Sequence variants of a nanobody against a Leptospira STAS domain protein

The target is a STAS domain-containing protein from Leptospira, with the sequence: MEISKEDYSVETEKNRGRIKISGTLRLLNVDEYDPIISAIETVLDNSGRGKAVIDIKNLDFLNSAGIASLSRFVAVYDKKNFRNVEIKGNKNRYWQIAFLENVKKLRSEIQTSLE

The starting binder is a nanobody (VHH) of 126 residues: EVQLLESGGGEVQPGGSLRLSCAASGFTFSSYQMSWYRQAPGKQREWVSTILGTGVRVYAESVKGRFTISRDNAKNTLYLQMSSLRAEDTAVYYCAASPGTFRIMLIQNPDSVLYWGQGTLVTVKP

Predicted structure:
Amino acid sequence: MEISKEDYSVETEKNRGRIKISGTLRLLNVDEYDPIISAIETVLDNSGRGKAVIDIKNLDFLNSAGIASLSRFVAVYDKKNFRNVEIKGNKNRYWQIAFLENVKKLRSEIQTSLE
Amino acid sequence: EVQLLESGGGEVQPGGSLRLSCAASGFTFSSYQMSWYRQAPGKQREWVSTILGTGVRVYAESVKGRFTISRDNAKNTLYLQMSSLRAEDTAVYYCAASPGTFRIMLIQNPDSVLYWGQGTLVTVKP
Repeated sequence: MEISKEDYSVETEKNRGRIKISGTLRLLNVDEYDPIISAIETVLDNSGRGKAVIDIKNLDFLNSAGIASLSRFVAVYDKKNFRNVEIKGNKNRYWQIAFLENVKKLRSEIQTSLE
Repeated sequence: EVQLLESGGGEVQPGGSLRLSCAASGFTFSSYQMSWYRQAPGKQREWVSTILGTGVRVYAESVKGRFTISRDNAKNTLYLQMSSLRAEDTAVYYCAASPGTFRIMLIQNPDSVLYWGQGTLVTVKP
């Protein structure tokens, strides 16, 4: 499955437990992030006991509305144990370092990696 | 009265291209999410692609990179540009209109569709 617009894309594969978010996300408000949150939720719901990977290595920019939307999702999502969830970030994107640190504060069992 | 009228179906060779159109009337087109579904002989109707009122496009894995959904809200028309067609793309293609939603499982579910078109046949010759 692919979600796309001019500046960004979100790609998932039904049986792999992976979601890749790429490009530049500067949506005006939190509600415009709902399709992206729904894609993440669907991947997590469908991964069962298997590993799920959220790959943001090619996400060049995420605005404050996007950070708030993803952070809220992490805080309230309750259908899967986050021990089997990994968020893969890019060490060359300084905003991602701070973002992943804050995600771990919300859910300490989430695995994070910077590459 | 709501109407969804598909056109553009036909026969094409493998690797070929077709463009489907769906003319819509009887509702506020820009407020609805618009979708393409397809049904191959002897199979269940399956979701192909959806475009939201905001212009966000969603594709099934089987068609991503080959099909492009678009809409023209001024003309109340939905489009599907199909390229790199394969034998497995042979089906009746249906235009569909649904209330706006951001839930992926509902986008893909034919039970969420309020209005169906009549269908247009696409045949990819072996």

Residues are numbered sequentially along each chain, without an antibody numbering scheme. All structures here are computed models, so every effect on binding is a prediction and not a measurement.

The site combines the target's N-terminal strand region, from Met1 to Thr12, with a helical surface running from Asp34 to Asn46. In the starting model, the binder's CDR2 lies along the strand, where Arg57 and Tyr59 pair through their backbones with target Ser4 and Glu2. Binder Thr54 adds a backbone hydrogen bond with target Lys5, and binder Val58 rests against target Met1 and Ile3. From the framework, Glu61 hydrogen-bonds to the backbone of target Met1, while Lys64 meets target Glu2 and forms a salt bridge with target Glu11. CDR3 reaches the helix through Phe102 and Ile104.

Each candidate is made from, and compared with, the parent sequence, meaning the best design up to that point.

1. The candidate carries Gly55Ser in CDR2, and the predicted effect is negative. Glycine only grazes target Ser4, yet with serine the complex cannot be modeled reliably. So slight a contact does not explain the result, although the loop may need a backbone conformation that glycine adopts more easily than other residues. Gly55 is retained.

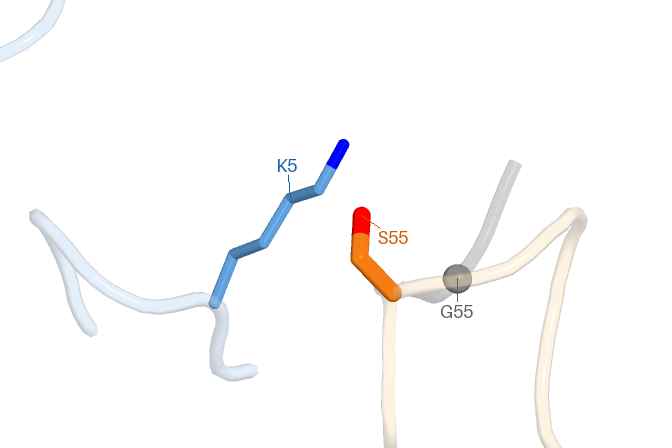
Gly55Ser overlaid on the parent pose near target Lys5, with the old side chain in gray, the new one in orange and the target's residues in blue. In every panel, a dashed line is a polar contact in that particular model; the text goes by what most predictions agree on, which may be fewer bonds.

2. With Arg103Tyr in CDR3, computed binding goes down. The arginine makes glancing contact with Ser38 and Glu41 of the target helix, whereas the tyrosine variant has no well-defined placement. A flexible, positive side chain plausibly suits the neighborhood of a glutamate better than a neutral aromatic ring does. The parent sequence is unchanged.

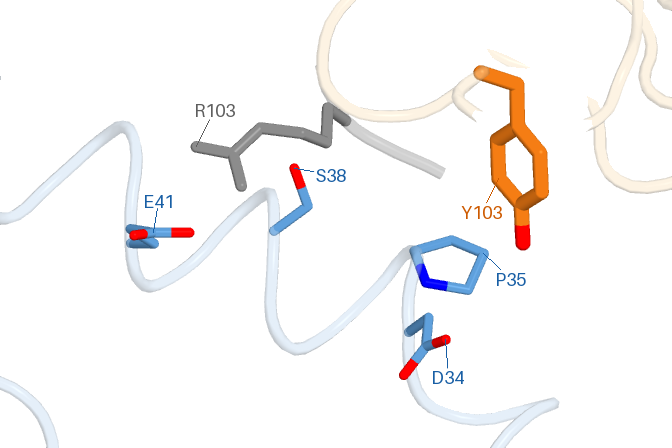
Arg103Tyr overlaid on the parent pose, with target Asp34, Pro35, Ser38 and Glu41.

3. Arg57Leu, in CDR2, is computed to be unfavorable. Binder Arg57 shares a main-chain hydrogen bond with target Ser4, and after the mutation the binding mode becomes uncertain. Leucine has the same backbone groups, so that bond alone cannot account for the difference. The length or polarity of arginine may matter beside the strand, and it stays in place.

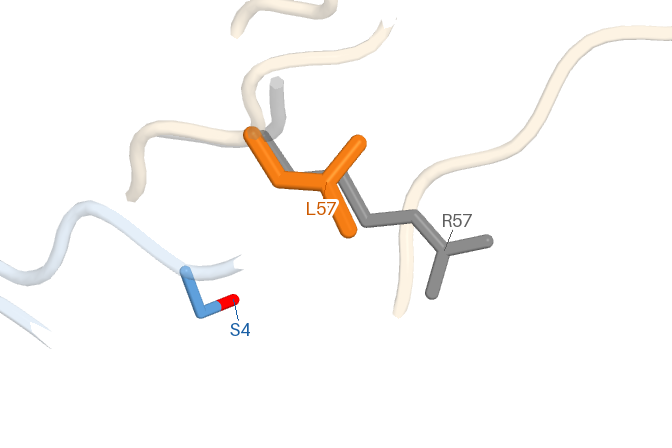
Arg57Leu superimposed on the parent pose beside target Ser4.

4. The predicted effect of Val58Tyr, at the next CDR2 position, is negative. Valine sits against the nonpolar side chains of target Met1 and Ile3, but the tyrosine variant yields no dependable complex. Valine is compact and favors extended backbones, and a large phenolic ring may not fit between closely paired strands. The mutation is dropped.

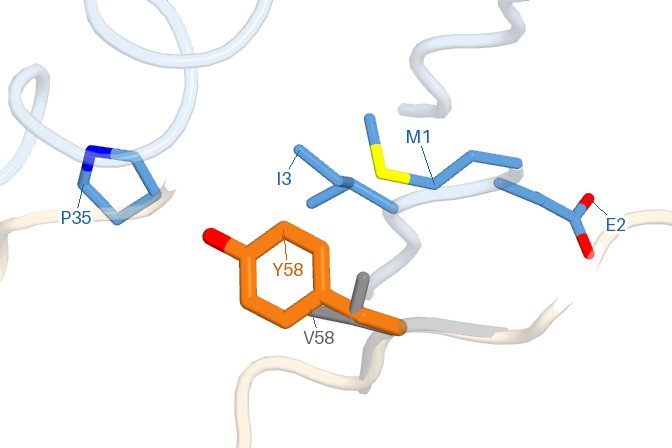
Val58Tyr overlaid on the parent pose, with target Met1, Glu2, Ile3 and Pro35.

5. The CDR2 double mutation Arg57Lys/Val58Thr is computed to be unfavorable. The model is too uncertain to show whether the backbone pairing with target Ser4 or the packing against target Met1 and Ile3 survives. Lysine keeps the charge of arginine without its guanidinium group, while threonine keeps the shape of valine but trades a methyl for a hydroxyl. Either change could be responsible, and neither is kept.

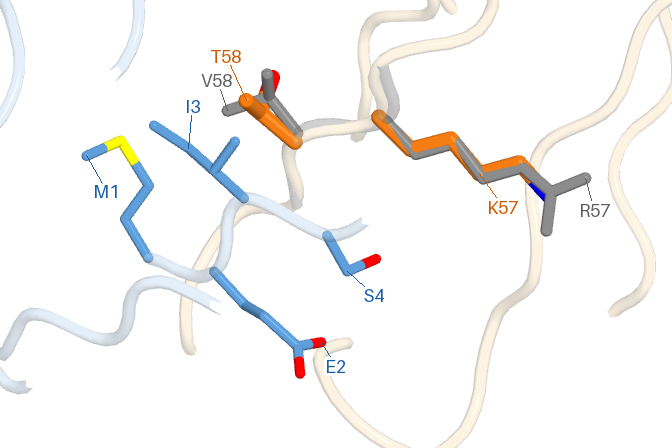
Arg57Lys/Val58Thr placed on the parent pose, with target Met1, Glu2, Ile3 and Ser4.

6. Computed binding goes down with Val58Gly. The mutation removes the side chain that meets target Met1 and Ile3, and the binder no longer settles into a clear position. Lost nonpolar contact and a looser CDR2 backbone are both plausible causes. Together with the tyrosine result, this suggests a need for intermediate size, and Val58 remains.

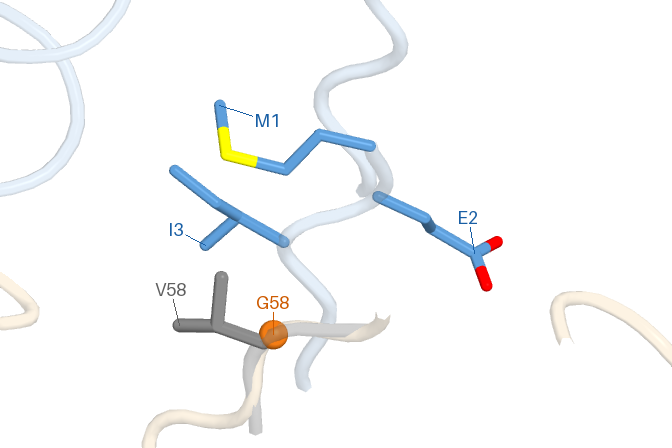
Val58Gly overlaid on the parent pose, with target Met1, Glu2 and Ile3.

7. For Phe102Pro in CDR3, the predicted effect is positive. Proline preserves the contact that phenylalanine makes with target Asp34 and Pro35, and a backbone hydrogen bond to target Ser38 appears. Nearby, binder Ile104 now also reaches target Ile3. The smaller, conformationally restricted ring may let the loop sit more closely against the helix. Pro102 enters the parent sequence.

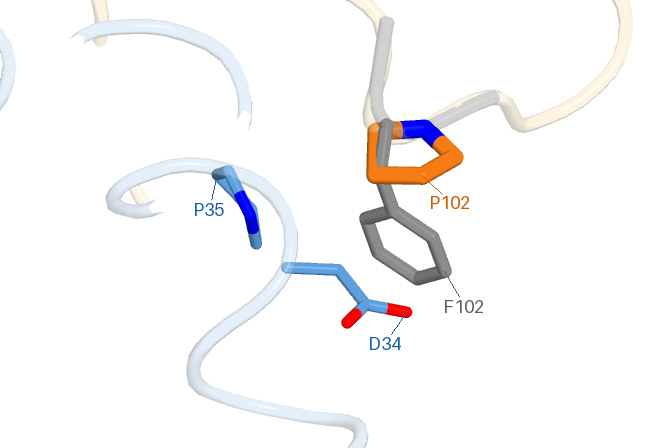
Phe102Pro beside target Asp34 and Pro35.

8. Arg57Tyr, in CDR2, is computed to be strongly unfavorable. Where the parent pairs its backbone with target Ser4, this candidate has no credible bound arrangement. Tyrosine is generally comfortable in strands, so strand preference is an unlikely explanation. Like leucine, it removes a positive charge near a target segment that includes Glu2 and Glu6, which may contribute. Arg57 is kept.

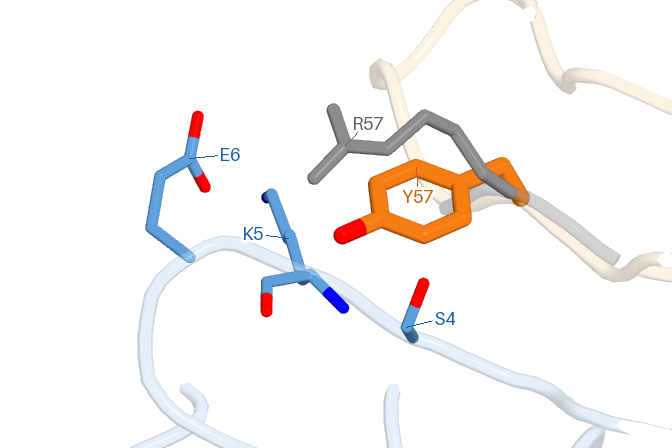
Arg57Tyr superimposed on the parent pose, with target Ser4, Lys5 and Glu6.

9. With Met105Arg in CDR3, computed binding goes up. Methionine only brushes target Thr42. Arginine lies against target Thr42 and Asp45, forms a salt bridge with that aspartate and hydrogen-bonds to target Asn46. This end of the helix is polar and appears better matched by a long hydrogen-bond donor than by a thioether. Arg105 joins Pro102 in the parent sequence.

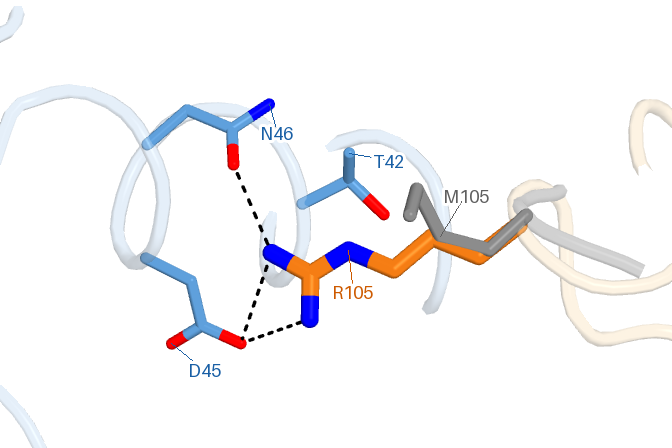
Met105Arg with target Thr42, Asp45 and Asn46.

10. The CDR2 mutation Tyr59Glu has a large negative predicted effect. Tyrosine pairs through its main chain with target Glu2, whereas the glutamate variant cannot be placed with any certainty. Charge repulsion is a reasonable inference, since the new carboxylate would lie near both target Glu2 and the binder's own Glu61. The candidate is set aside.

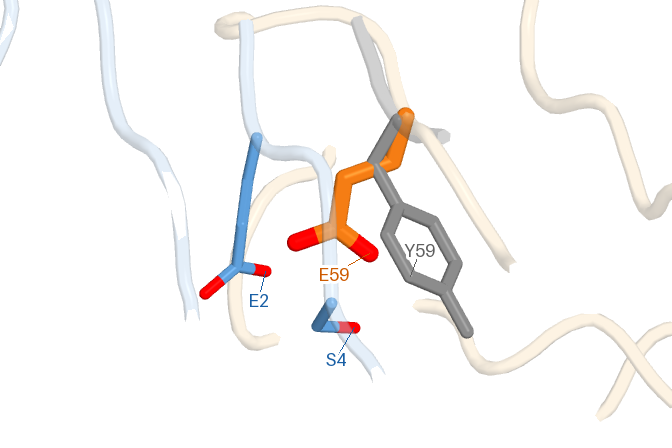
Tyr59Glu overlaid on the parent pose, with target Glu2 and Ser4.

11. Ile104Leu, in CDR3, is computed to be unfavorable. Leucine still touches target Met1, Ser38 and Ala39 and keeps the backbone hydrogen bond to that serine, but it loses target Ile3. Binder Arg105 also stops packing against target Asp45. Because the two residues are isomers, shape is the likely cause: branching at the beta carbon seems to fit better between the target's strand and helix. The parent sequence keeps Ile104.

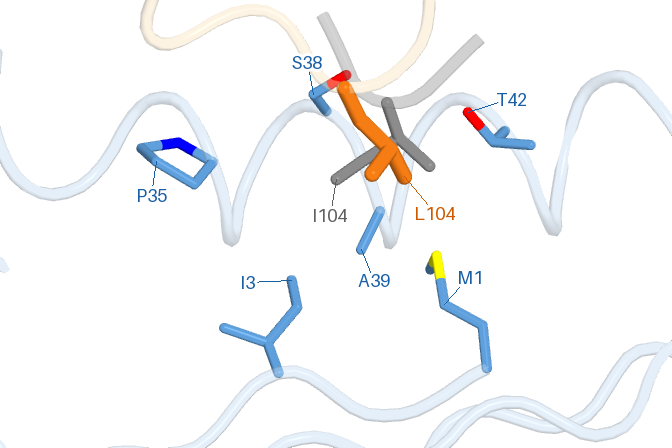
Ile104Leu among target Met1, Ile3, Pro35, Ser38, Ala39 and Thr42.

12. For Leu52Ile/Val58Phe, both in CDR2, computed binding goes down sharply. In the parent, Leu52 lightly touches target Pro35 and Val58 meets target Met1 and Ile3, but the candidate gives no trustworthy model of either contact. Crowding by phenylalanine would agree with the Val58Tyr result, although a contribution from Leu52Ile cannot be excluded. Neither mutation is carried forward.

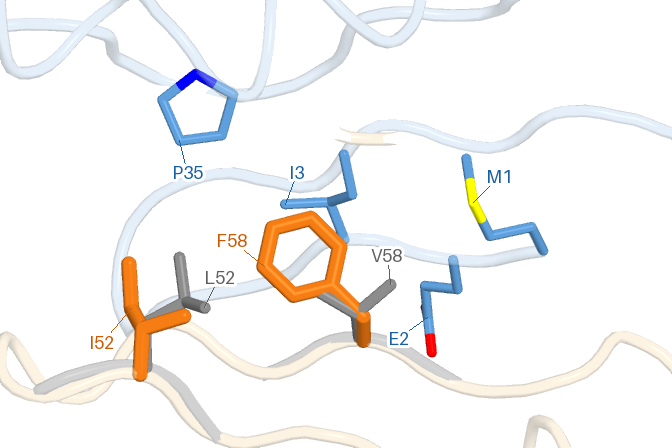
Leu52Ile/Val58Phe placed on the parent pose, with target Met1, Glu2, Ile3 and Pro35.

13. The predicted effect of Pro102Val in CDR3 is strongly negative. Proline rests on target Asp34 and Pro35 and makes a backbone hydrogen bond to target Ser38, while valine leaves the bound geometry unresolved. The two are similar in size, so proline's advantage over phenylalanine probably involves its constraint on the backbone as well as any relief of bulk. Pro102 stays.

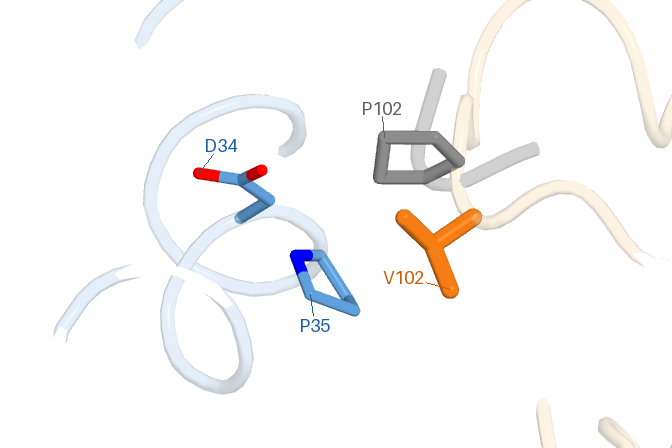
Pro102Val beside target Asp34 and Pro35.

14. Gly100Pro, also in CDR3, is computed to be favorable. Neither residue makes a persistent contact with the target, so direct interactions do not explain the gain. Replacing the most flexible residue with the most restricted one may help hold the loop in its bound shape. Pro100 is added to the parent sequence.

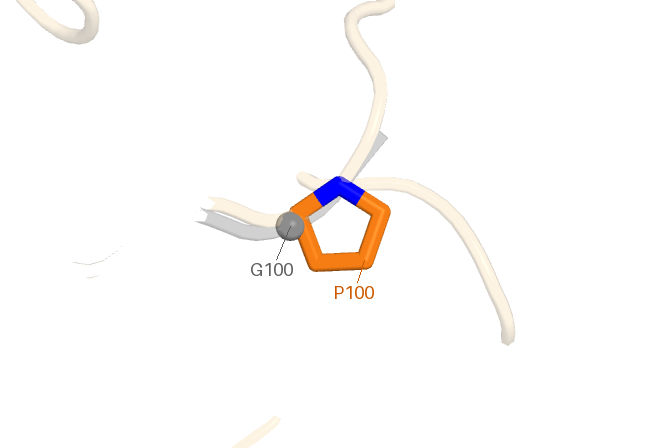
Gly100Pro, with no target residue close enough to be drawn.

15. Computed binding goes up with Tyr59Thr/Arg105Gln, which alters CDR2 and CDR3 together. Threonine maintains the backbone pairing with target Glu2, and glutamine lies against target Thr42. In the parent carrying Pro100, Arg105 likewise shows only the Thr42 contact, so its earlier salt bridge is no longer there to lose. Threonine's preference for strands or glutamine's neutral amide may help, but the contacts are unchanged and neither mutation can be credited alone. Both are kept.

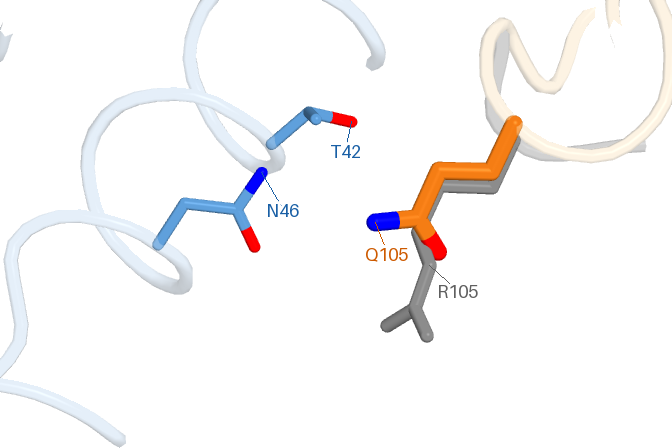
The Arg105Gln mutation with target Thr42 and Asn46.

The best design overall is candidate 15, which carries Tyr59Thr/Gly100Pro/Phe102Pro/Met105Gln relative to the start and is computed to be far more favorable than the starting binder.

Its sequence is: EVQLLESGGGEVQPGGSLRLSCAASGFTFSSYQMSWYRQAPGKQREWVSTILGTGVRVTAESVKGRFTISRDNAKNTLYLQMSSLRAEDTAVYYCAASPPTPRIQLIQNPDSVLYWGQGTLVTVKP

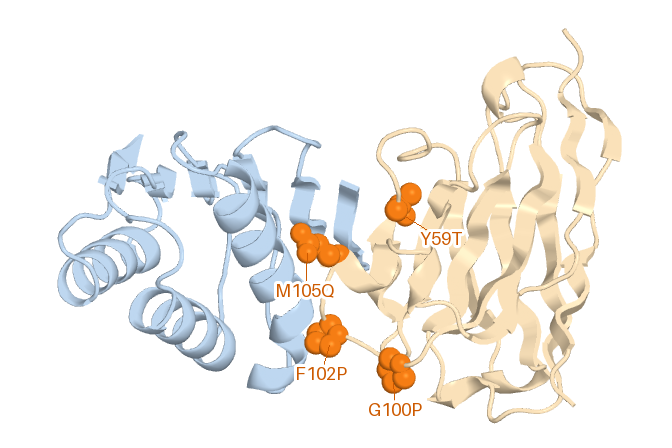
The whole final complex, with the target in pale blue, the binder in pale orange and the side chains that differ from the start as orange spheres.

The final interface is modeled with confidence and preserves the original CDR2 pairing and framework contacts. In addition, binder Trp47 meets target Met1, binder Leu52 rests on target Pro35, and binder Arg103 forms a salt bridge with target Glu41. Binder Pro102 still covers target Asp34 and Pro35, although its hydrogen bond to target Ser38 is absent from this model.

Along the target's strand, the predictions favor a binder that pairs backbone to backbone through positions 57 and 59, supported by Thr54, Glu61 and Lys64. The preferred binder residues are arginine at 57, a compact, nonpolar valine at 58 against target Met1 and Ile3, and glycine at 55. Position 59 accommodates uncharged tyrosine or threonine. The models argue against glutamate at 59, leucine or tyrosine at 57, and either aromatic bulk or glycine at 58.

Along the helix, the predictions favor a CDR3 with prolines at 100 and 102, arginine at 103 near target Glu41, and isoleucine at 104 spanning helix and strand. Binder position 105 is best served by a long polar side chain over target Thr42, and it need not be charged. Valine or phenylalanine at 102, tyrosine at 103 and even the closely related leucine at 104 are all predicted to weaken binding.